# Shaping a nanobody against HpaA

The target is HpaA, the 4-hydroxyphenylacetate catabolism regulatory protein from Flavobacteriaceae.

Target sequence: MNIPFFDLKPNNIQLLKPIFENLIEESKLNDNLGEKSIVSGVNYLLLHLTRMANDLKKNIKPKPTTTLEFSKLVGTTISQNLTVKDYADQLHLTVEKLNELCKENYGQNPKNIILEKKITEAKRLLYFTDLSIKEIAFQLGFEDSSYFSRIFKLKTNLSPSDFKSTR

Starting nanobody, numbered sequentially rather than by an antibody scheme: QVQLQESGGGLVQAGGSLRLSCTTSGFTSGIDAISWFRQAPGEEREFVGRIRVRSGSTRYADSVKGRFTISRDNAKNTFYLQMNSLKTEDTAVYYCAAFDIRIVELYWGQGTQVTVSS

Predicted starting complex, target first:
């Protein structure tokens, strides 16, 4: 589910409100059934939210662009080191068509879009993990850490070491 | 979106002192740290030090430890880099940067020139 939020209609509120109220009351209980009841209730809530989101999709006109779908797919799969062809295949496009769409809508080729998202992931890995520069380069599919460092610096104006120093 | 403006740069003799200011606006709850960097002509931009916004804890590059101090004023809109015992090697453009931990991004100021003459 890539929708960060959706508007609730009155009948959706009538359905969801009692579920939240019951979870709140279960959280006040300190018995061994309360934890299991909360887990079950959260799952029930998630299923209802999924159903409501799917219903909204039925009423929504076609998505704005395939390039938006590409960007989201790259973001969620960045650690898998997929190629432009892999993404084109998943989107049911040729590589040439994907190139055309990305150029038209973003002014960039798909390879550069993937690279920019890799740099964003590298920042996260540098700041939140203990992985070495070499390990990060390898995990993100760069052939060597020197190339990774040059690209990182080109895109961020800092070496990976200097970026890590801000943590 | 946070905005940063450095000031206080200038010419100073070796052994002297200078205080740089970083005035911030648009400061959001995601801003975790304010950092100082510097870049000498023909060299890479390098870390100088940082202060955590909430805790006030500081960390410095080895080349400036004991000589430079980062602090924040009570109004919490301005951060300072106090530079003492300046050396000619400290000559650089100095930048402040704000780190937004929510999106893992740095926002940069425009830089201020510091020149240390012998």
């Amino acid at each position: 589910m890539n929708i960060p939020f959706f508007d609730l209609k009155p009948n959706n509120i009538q359905l969801l409100k009692p579920i939240f109220e019951n979870l709140i009351e279960e959280s006040k209980l300190n018995d061994n059934l309360g934890e299991k009841s909360i887990v079950s209730g959260v799952n029930y809530l998630l299923l209802h939210l999924t159903r409501m989101a799917n219903d909204l999709k039925k009423n929504i006109k076609p998505k704005p662009t395939t390039t938006l779908e590409f960007s989201k797919l790259v973001g969620t799969t960045i650690s898998q080191n997929l190629t432009v062809k892999d993404y084109a295949d998943q989107l049911h496009l040729t590589v040439e068509k994907l190139n055309e769409l990305c150029k038209e809508n973003y002014g960039q080729n798909p390879k550069n879009i993937i690279l920019e998202k890799k740099i964003t992931e590298a920042k996260r890995l540098l700041y939140f993990t203990d992985l070495s520069i070499k390990e990060i380069a390898f995990q993100l599919g760069f052939e060597d850490s020197s190339y990774f460092s040059r690209i990182f610096k080109l895109k961020t104006n800092l070496s990976p070491s200097d970026f890590k120093s801000t943590r | 979106q946070v905005q940063l403006q450095e000031s206080g740069g200038g010419l100073v003799q070796a052994g002297g002192s200078l205080r740089l200011s970083c005035t911030t606006s648009g400061f959001t709850s995601g801003i975790d740290a304010i950092s100082w960097f510097r870049q000498a002509p023909g060299e890479e931009r390098e870390f100088v030090g940082r202060i955590r916004v909430r805790s006030g804890s500081t960390r410095y590059a080895d080349s400036v430890k004991g000589r430079f101090t980062i602090s924040r004023d009570n109004a919490k809109n301005t951060f300072y880099l106090q530079m003492n015992s300046l050396k000619t090697e400290d000559t650089a453009v100095y930048y402040c940067a704000a780190f937004d931990i929510r999106i893992v991004e740095l926002y940069w100021g425009q830089g201020t020139q510091v020149t240390v003459s012998s």

All structures here are computed, and every effect on binding is a prediction drawn from them, not a measurement.

## CDR2 and CDR3 against the target

Round 1 changes the binder's Arg50 to Ser. This CDR2 arginine hydrogen-bonds to the backbone of target Arg167. Introducing the mutation is predicted to lower binding sharply, so the starting design remains the incumbent, the best so far. The variant has no reliable pose, but serine is probably too short to reach that backbone.

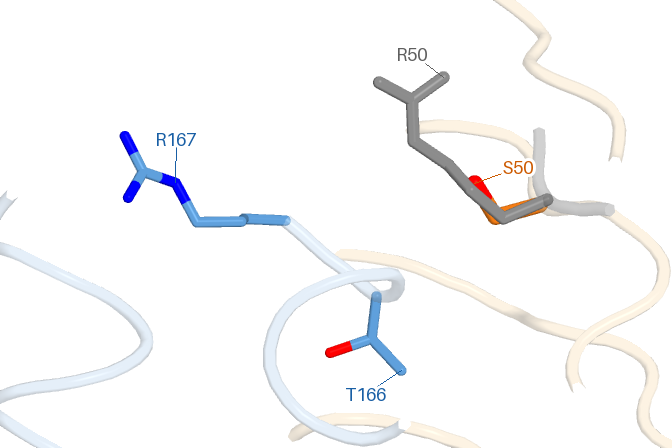
Binder Arg50 to Ser near target Thr166 and Arg167, with the old side chain gray, the new one orange and target residues blue. Dashes in these pictures mark polar contacts in a single prediction; the text goes by what most predictions agree on, which may be fewer bonds.

Round 2 changes Glu105 to Asp in CDR3, where the glutamate forms a salt bridge with target Lys123. In the model this seems to help binding, and Asp105 is carried forward. It keeps the bridge and also packs against the lysine. One methylene shorter, it may hold the same charge in place with less flexibility.

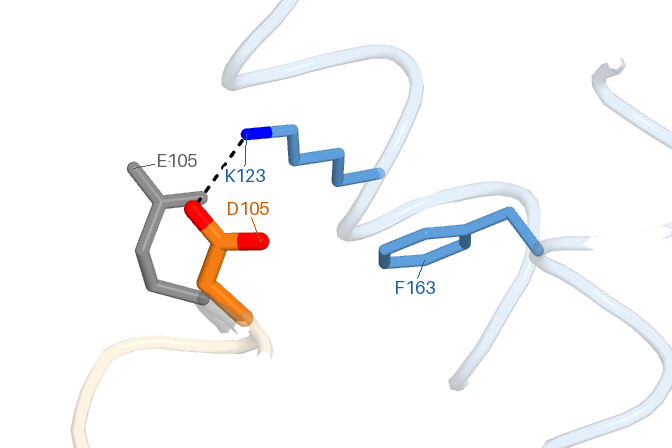
Binder Glu105 to Asp, with target Lys123 and Phe163.

Round 3 combines Asp32 to Glu, Arg50 to Tyr, Phe99 to Tyr and Leu106 to Lys. In the incumbent, Asp32 hydrogen-bonds to target Tyr127, Phe99 lies against target Tyr127 and Phe163, and Leu106 and Arg50 touch target Thr166, with Arg50 keeping its backbone bond. Set against the incumbent, this variant is a far weaker predicted binder and is dropped. It cannot be placed with confidence, and no single mutation can be blamed.

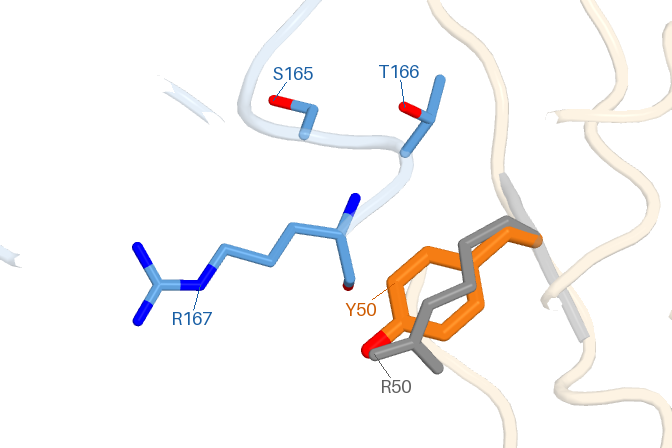
Binder Arg50 to Tyr, overlaid on the earlier design's pose, with target Ser165, Thr166 and Arg167.

## CDR3 and the target's aromatic patch

Round 4 changes Phe99 to Met, replacing the ring that rests on target Tyr127 and Phe163. Put simply, the binder is expected to stick more tightly, and Met99 joins the incumbent. It keeps both partners, while binder Val104 gains contact with target Tyr127. A flexible hydrophobic chain plausibly lets the loop settle better against these rings.

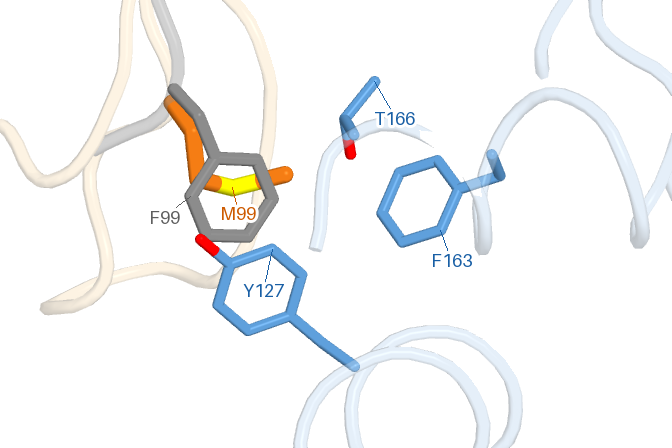
Binder Phe99 to Met, with target Tyr127, Phe163 and Thr166.

Round 5 changes Val104 to Tyr. The valine nestles among target Lys123, Arg124, Tyr127 and Phe128. Introducing tyrosine is predicted to lower binding greatly, so valine stays. The new ring touches three of those residues but misses Tyr127, and binder Asp105 loses its packing against target Lys123. The site is probably too tight for so large a side chain.

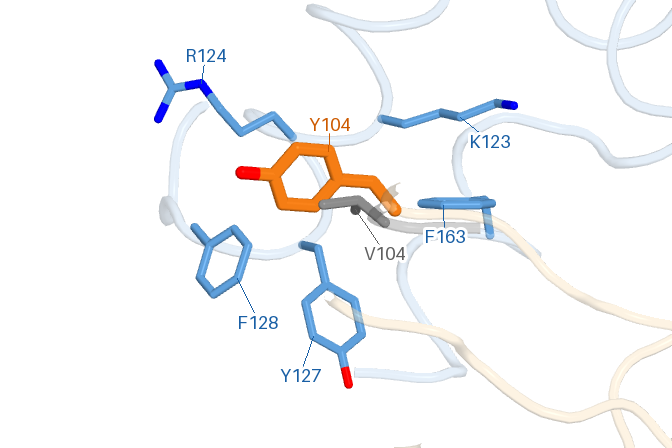
Binder Val104 to Tyr among target Lys123, Arg124, Tyr127 and Phe128.

Round 6 changes Ile103 to Thr, at a CDR3 position with no lasting target contact. This seems to hurt modelled binding and is not kept. Threonine makes no steady contact either, yet binder Asp105 again loses its packing on target Lys123. Direct contacts do not explain the result; the isoleucine may support the loop's shape.

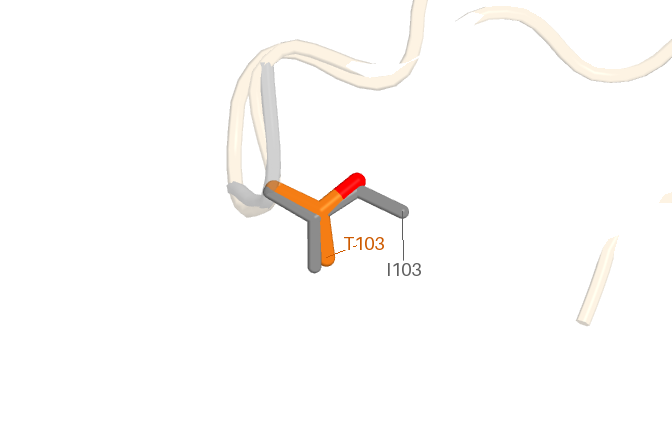
Binder Ile103 to Thr, with no target residue near enough to draw.

## Around target Thr166 and Tyr127

Round 7 changes Ser35 to Lys in CDR1, where the serine only grazes target Thr166. Compared with the incumbent, the variant is a much weaker binder by prediction and is discarded. No dependable pose emerges. A long, charged side chain likely finds no room where the small serine sits.

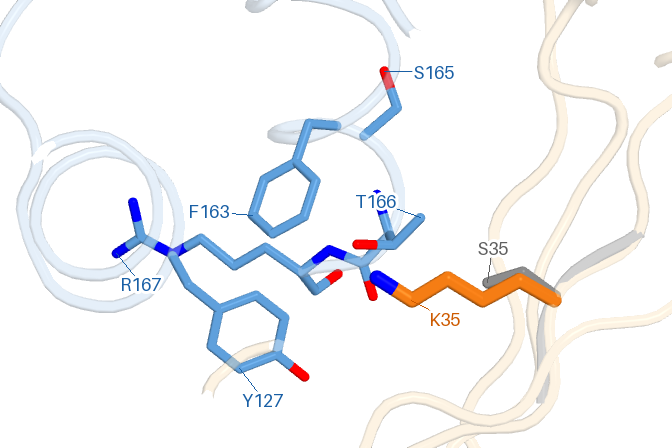
Binder Ser35 to Lys, overlaid on the earlier design's pose, with target Tyr127, Phe163 and Thr166.

Round 8 combines Ser35 to Phe, Arg50 to Tyr, Val104 to Trp and Leu106 to Phe. Ser35, Arg50 and Leu106 all border target Thr166, Arg50 bonds to target Arg167, and Val104 fills the site beside target Tyr127. In short, the binder is predicted to stick far less tightly, and the incumbent stands. Four added aromatic side chains may overcrowd the interface, though there is no trustworthy pose to check and their effects cannot be separated.

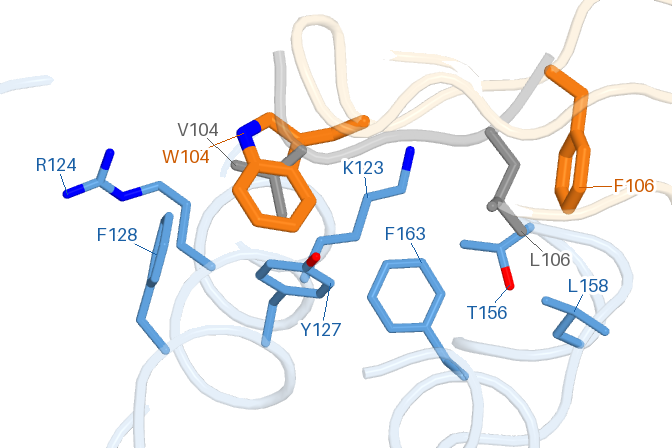
Binder Val104 to Trp and Leu106 to Phe, with target residues including Lys123, Tyr127, Leu158 and Phe163.

Round 9 changes Ile101 to Val in CDR3, where the isoleucine leans on target Tyr127 and Phe128. Introducing valine is expected to leave binding essentially intact, and the incumbent keeps Ile101. Valine reaches both rings, suggesting that the extra carbon adds little.

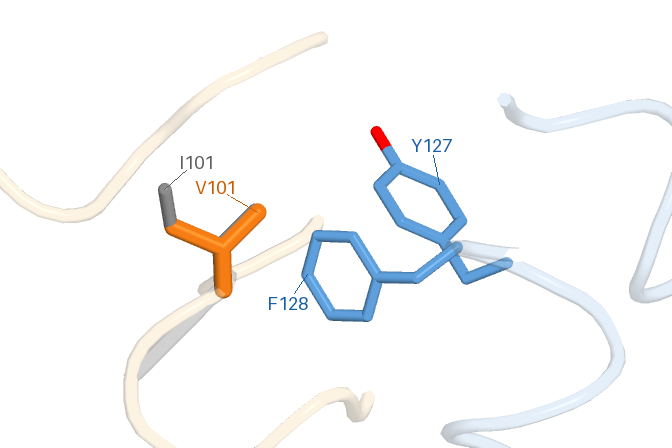
Binder Ile101 to Val beside target Tyr127 and Phe128.

Round 10 changes Ser35 to Ala, at the position that brushes target Thr166. This seems not to matter for computed binding, so serine stays. Alanine touches Thr166 just as lightly, and the binder's framework Phe47 gains a backbone hydrogen bond to target Asp162. Taken with the lysine result, this suggests that small size counts for more here than the hydroxyl.

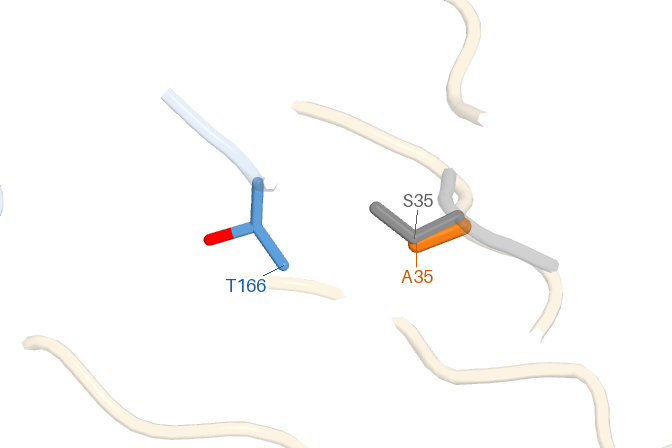
Binder Ser35 to Ala beside target Thr166.

## CDR1, CDR2 and the end of the target chain

Round 11 changes Arg50 to Trp. The arginine lies against target Thr166 and bonds to the backbone of target Arg167. Next to the incumbent, this variant is a far weaker predicted binder and is set aside.

Tryptophan nevertheless hydrogen-bonds to the backbone of target Ser165 and Arg167 and packs against Thr166 and Arg167. Binder Val104 gains contact with target Phe163, while binder Arg59 loses its packing on Ser165 and its bond to Arg167. More contacts at one position need not improve the prediction. Since serine also fares poorly, arginine's combination of reach and positive charge may be what suits the oxygens at the end of this chain.

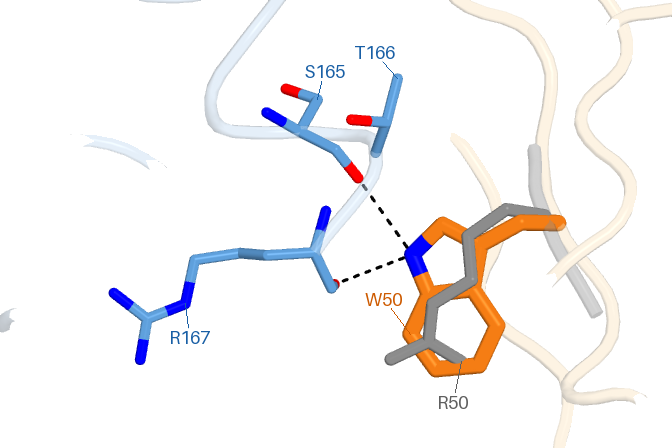
Binder Arg50 to Trp, with target Ser165, Thr166 and Arg167.

Round 12 combines Thr28 to Ile, Gly30 to Ser and Ala33 to Thr in CDR1 with Arg52 to Lys in CDR2. The first two positions have no steady target contact; Ala33 skims target Tyr127 and Thr166, and Arg52 skims target Tyr127 and Arg167. Put simply, the set makes the binder stick more tightly in the model, and all four are carried forward.

Thr33 now hydrogen-bonds to the backbone of target Thr166, while the other three engage the target no more than before. Binder Asp32 gains packing on target Tyr127 as binder Ile101 loses it. The new hydroxyl at position 33 is an appealing explanation, but no variant isolates it.

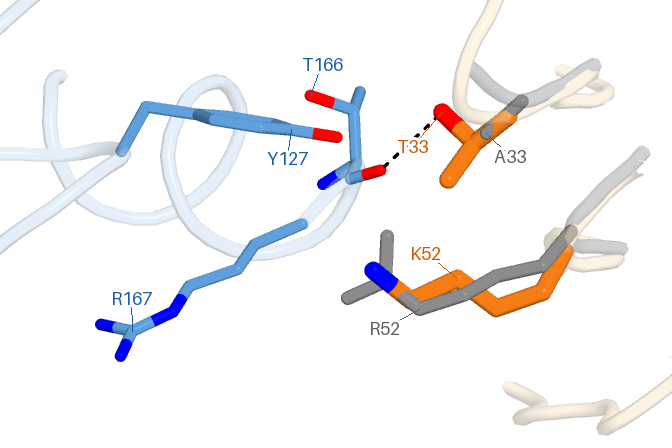
Binder Ala33 to Thr and Arg52 to Lys, with target Tyr127, Thr166 and Arg167.

Round 13 changes Asp32 to Trp. The aspartate both hydrogen-bonds to target Tyr127 and rests against it. Introducing tryptophan is predicted to lower binding, so Asp32 remains. The indole contacts target Asn22 instead, while binder Ile101 regains Tyr127. That packing apparently does not repay the loss of a well-placed polar contact.

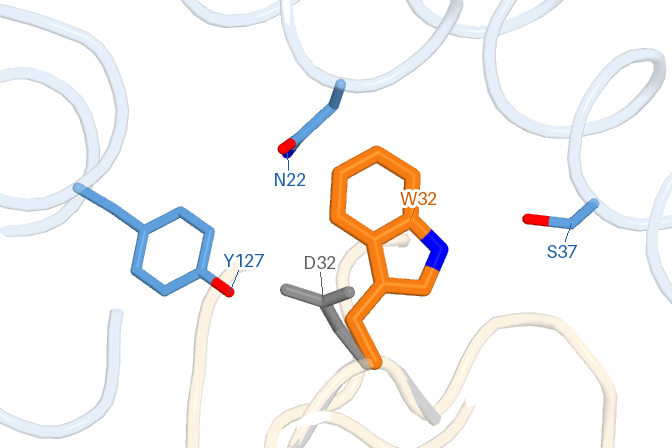
Binder Asp32 to Trp, with the old binder overlaid on the new pose, near target Asn22, Ser37 and Tyr127.

## The aromatic patch and the target backbone

Round 14 changes Val104 to Thr, in the site formed by target Lys123, Arg124, Tyr127 and Phe128. This seems to make little difference to predicted binding, and valine is retained. Threonine keeps all those partners. It has nearly valine's shape, so size appears to matter more here than strict hydrophobicity.

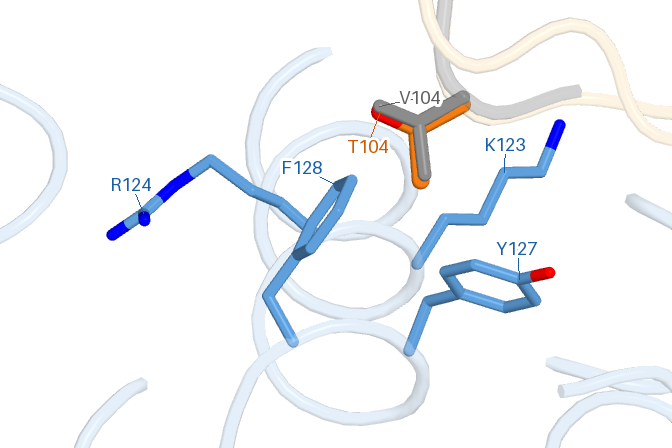
Binder Val104 to Thr, with the old binder overlaid on the new pose, among target Lys123, Arg124, Tyr127 and Phe128.

Round 15 changes Arg59 to Lys in CDR2, where the arginine bonds to the backbone of target Arg167. Set against the incumbent, the variant is a roughly equivalent binder in the model and is not adopted. Lysine keeps that bond and adds packing and a backbone hydrogen bond at target Ser165. Either long, positively charged donor seems to serve.

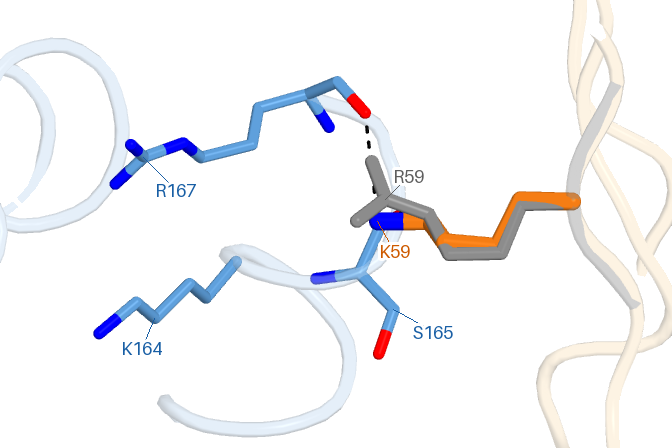
Binder Arg59 to Lys, with the old binder overlaid on the new pose, near target Lys164, Ser165 and Arg167.

Round 16 combines Arg50 to Tyr, Arg59 to His, Met99 to Val and Val104 to Ala. Both arginines hold the backbone of target Arg167, while Met99 and Val104 pack around target Tyr127. In plain terms, the binder is expected to stick far less tightly, and none of these is kept. The pose is uncertain; shorter side chains may weaken both regions at once. Every variant lacking Arg50 fares badly, but its share here is unknown.

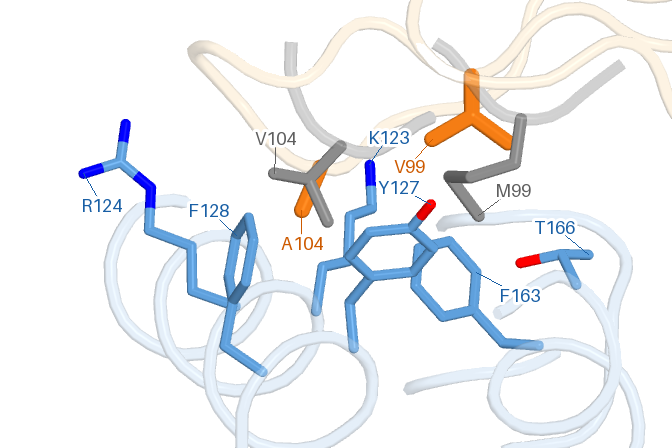
Binder Val104 to Ala and Met99 to Val, with target residues including Lys123, Tyr127, Phe128 and Phe163.

## The whole interface

The best design overall is the incumbent from round 12, carrying Thr28 to Ile, Gly30 to Ser, Ala33 to Thr, Arg52 to Lys, Phe99 to Met and Glu105 to Asp. Its interface is confidently modelled, and its predicted binding is far better than the starting design's.

Its sequence: QVQLQESGGGLVQAGGSLRLSCTTSGFISSIDTISWFRQAPGEEREFVGRIKVRSGSTRYADSVKGRFTISRDNAKNTFYLQMNSLKTEDTAVYYCAAMDIRIVDLYWGQGTQVTVSS

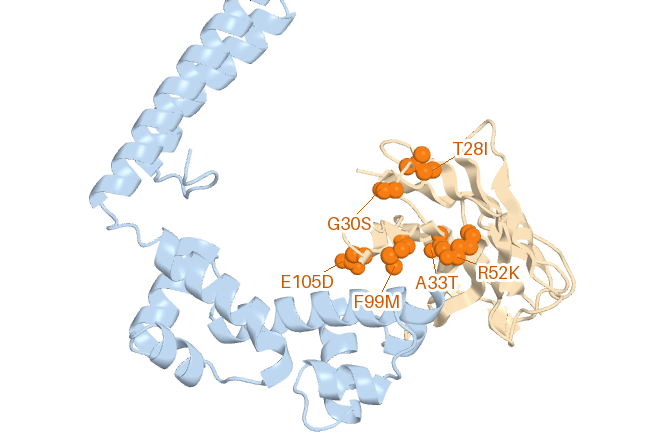
The whole complex, with the target pale blue, the binder pale orange and side chains that differ from the start as orange spheres.

At the end of the target chain, the predictions favor hydrogen-bond donors directed at the backbone: arginine at binder position 50, arginine or lysine at 59, and possibly threonine at 33. Around target Tyr127, Phe128 and Phe163, they favor aspartate at binder position 32, flexible methionine at 99, isoleucine or valine at 101, and compact valine or threonine at 104. Binder Asp105 is the preferred partner for target Lys123, and isoleucine is preferred to threonine at 103 despite making no steady contact.

The binder's framework also takes part, though no round varies it: Phe37 and Trp108 cover target Leu158, Phe47 meets target Ser165, and Glu44 pairs with target Lys153. The predictions argue for keeping binder position 35 small, and against replacing Arg50 or putting large aromatic side chains at 32 or 104.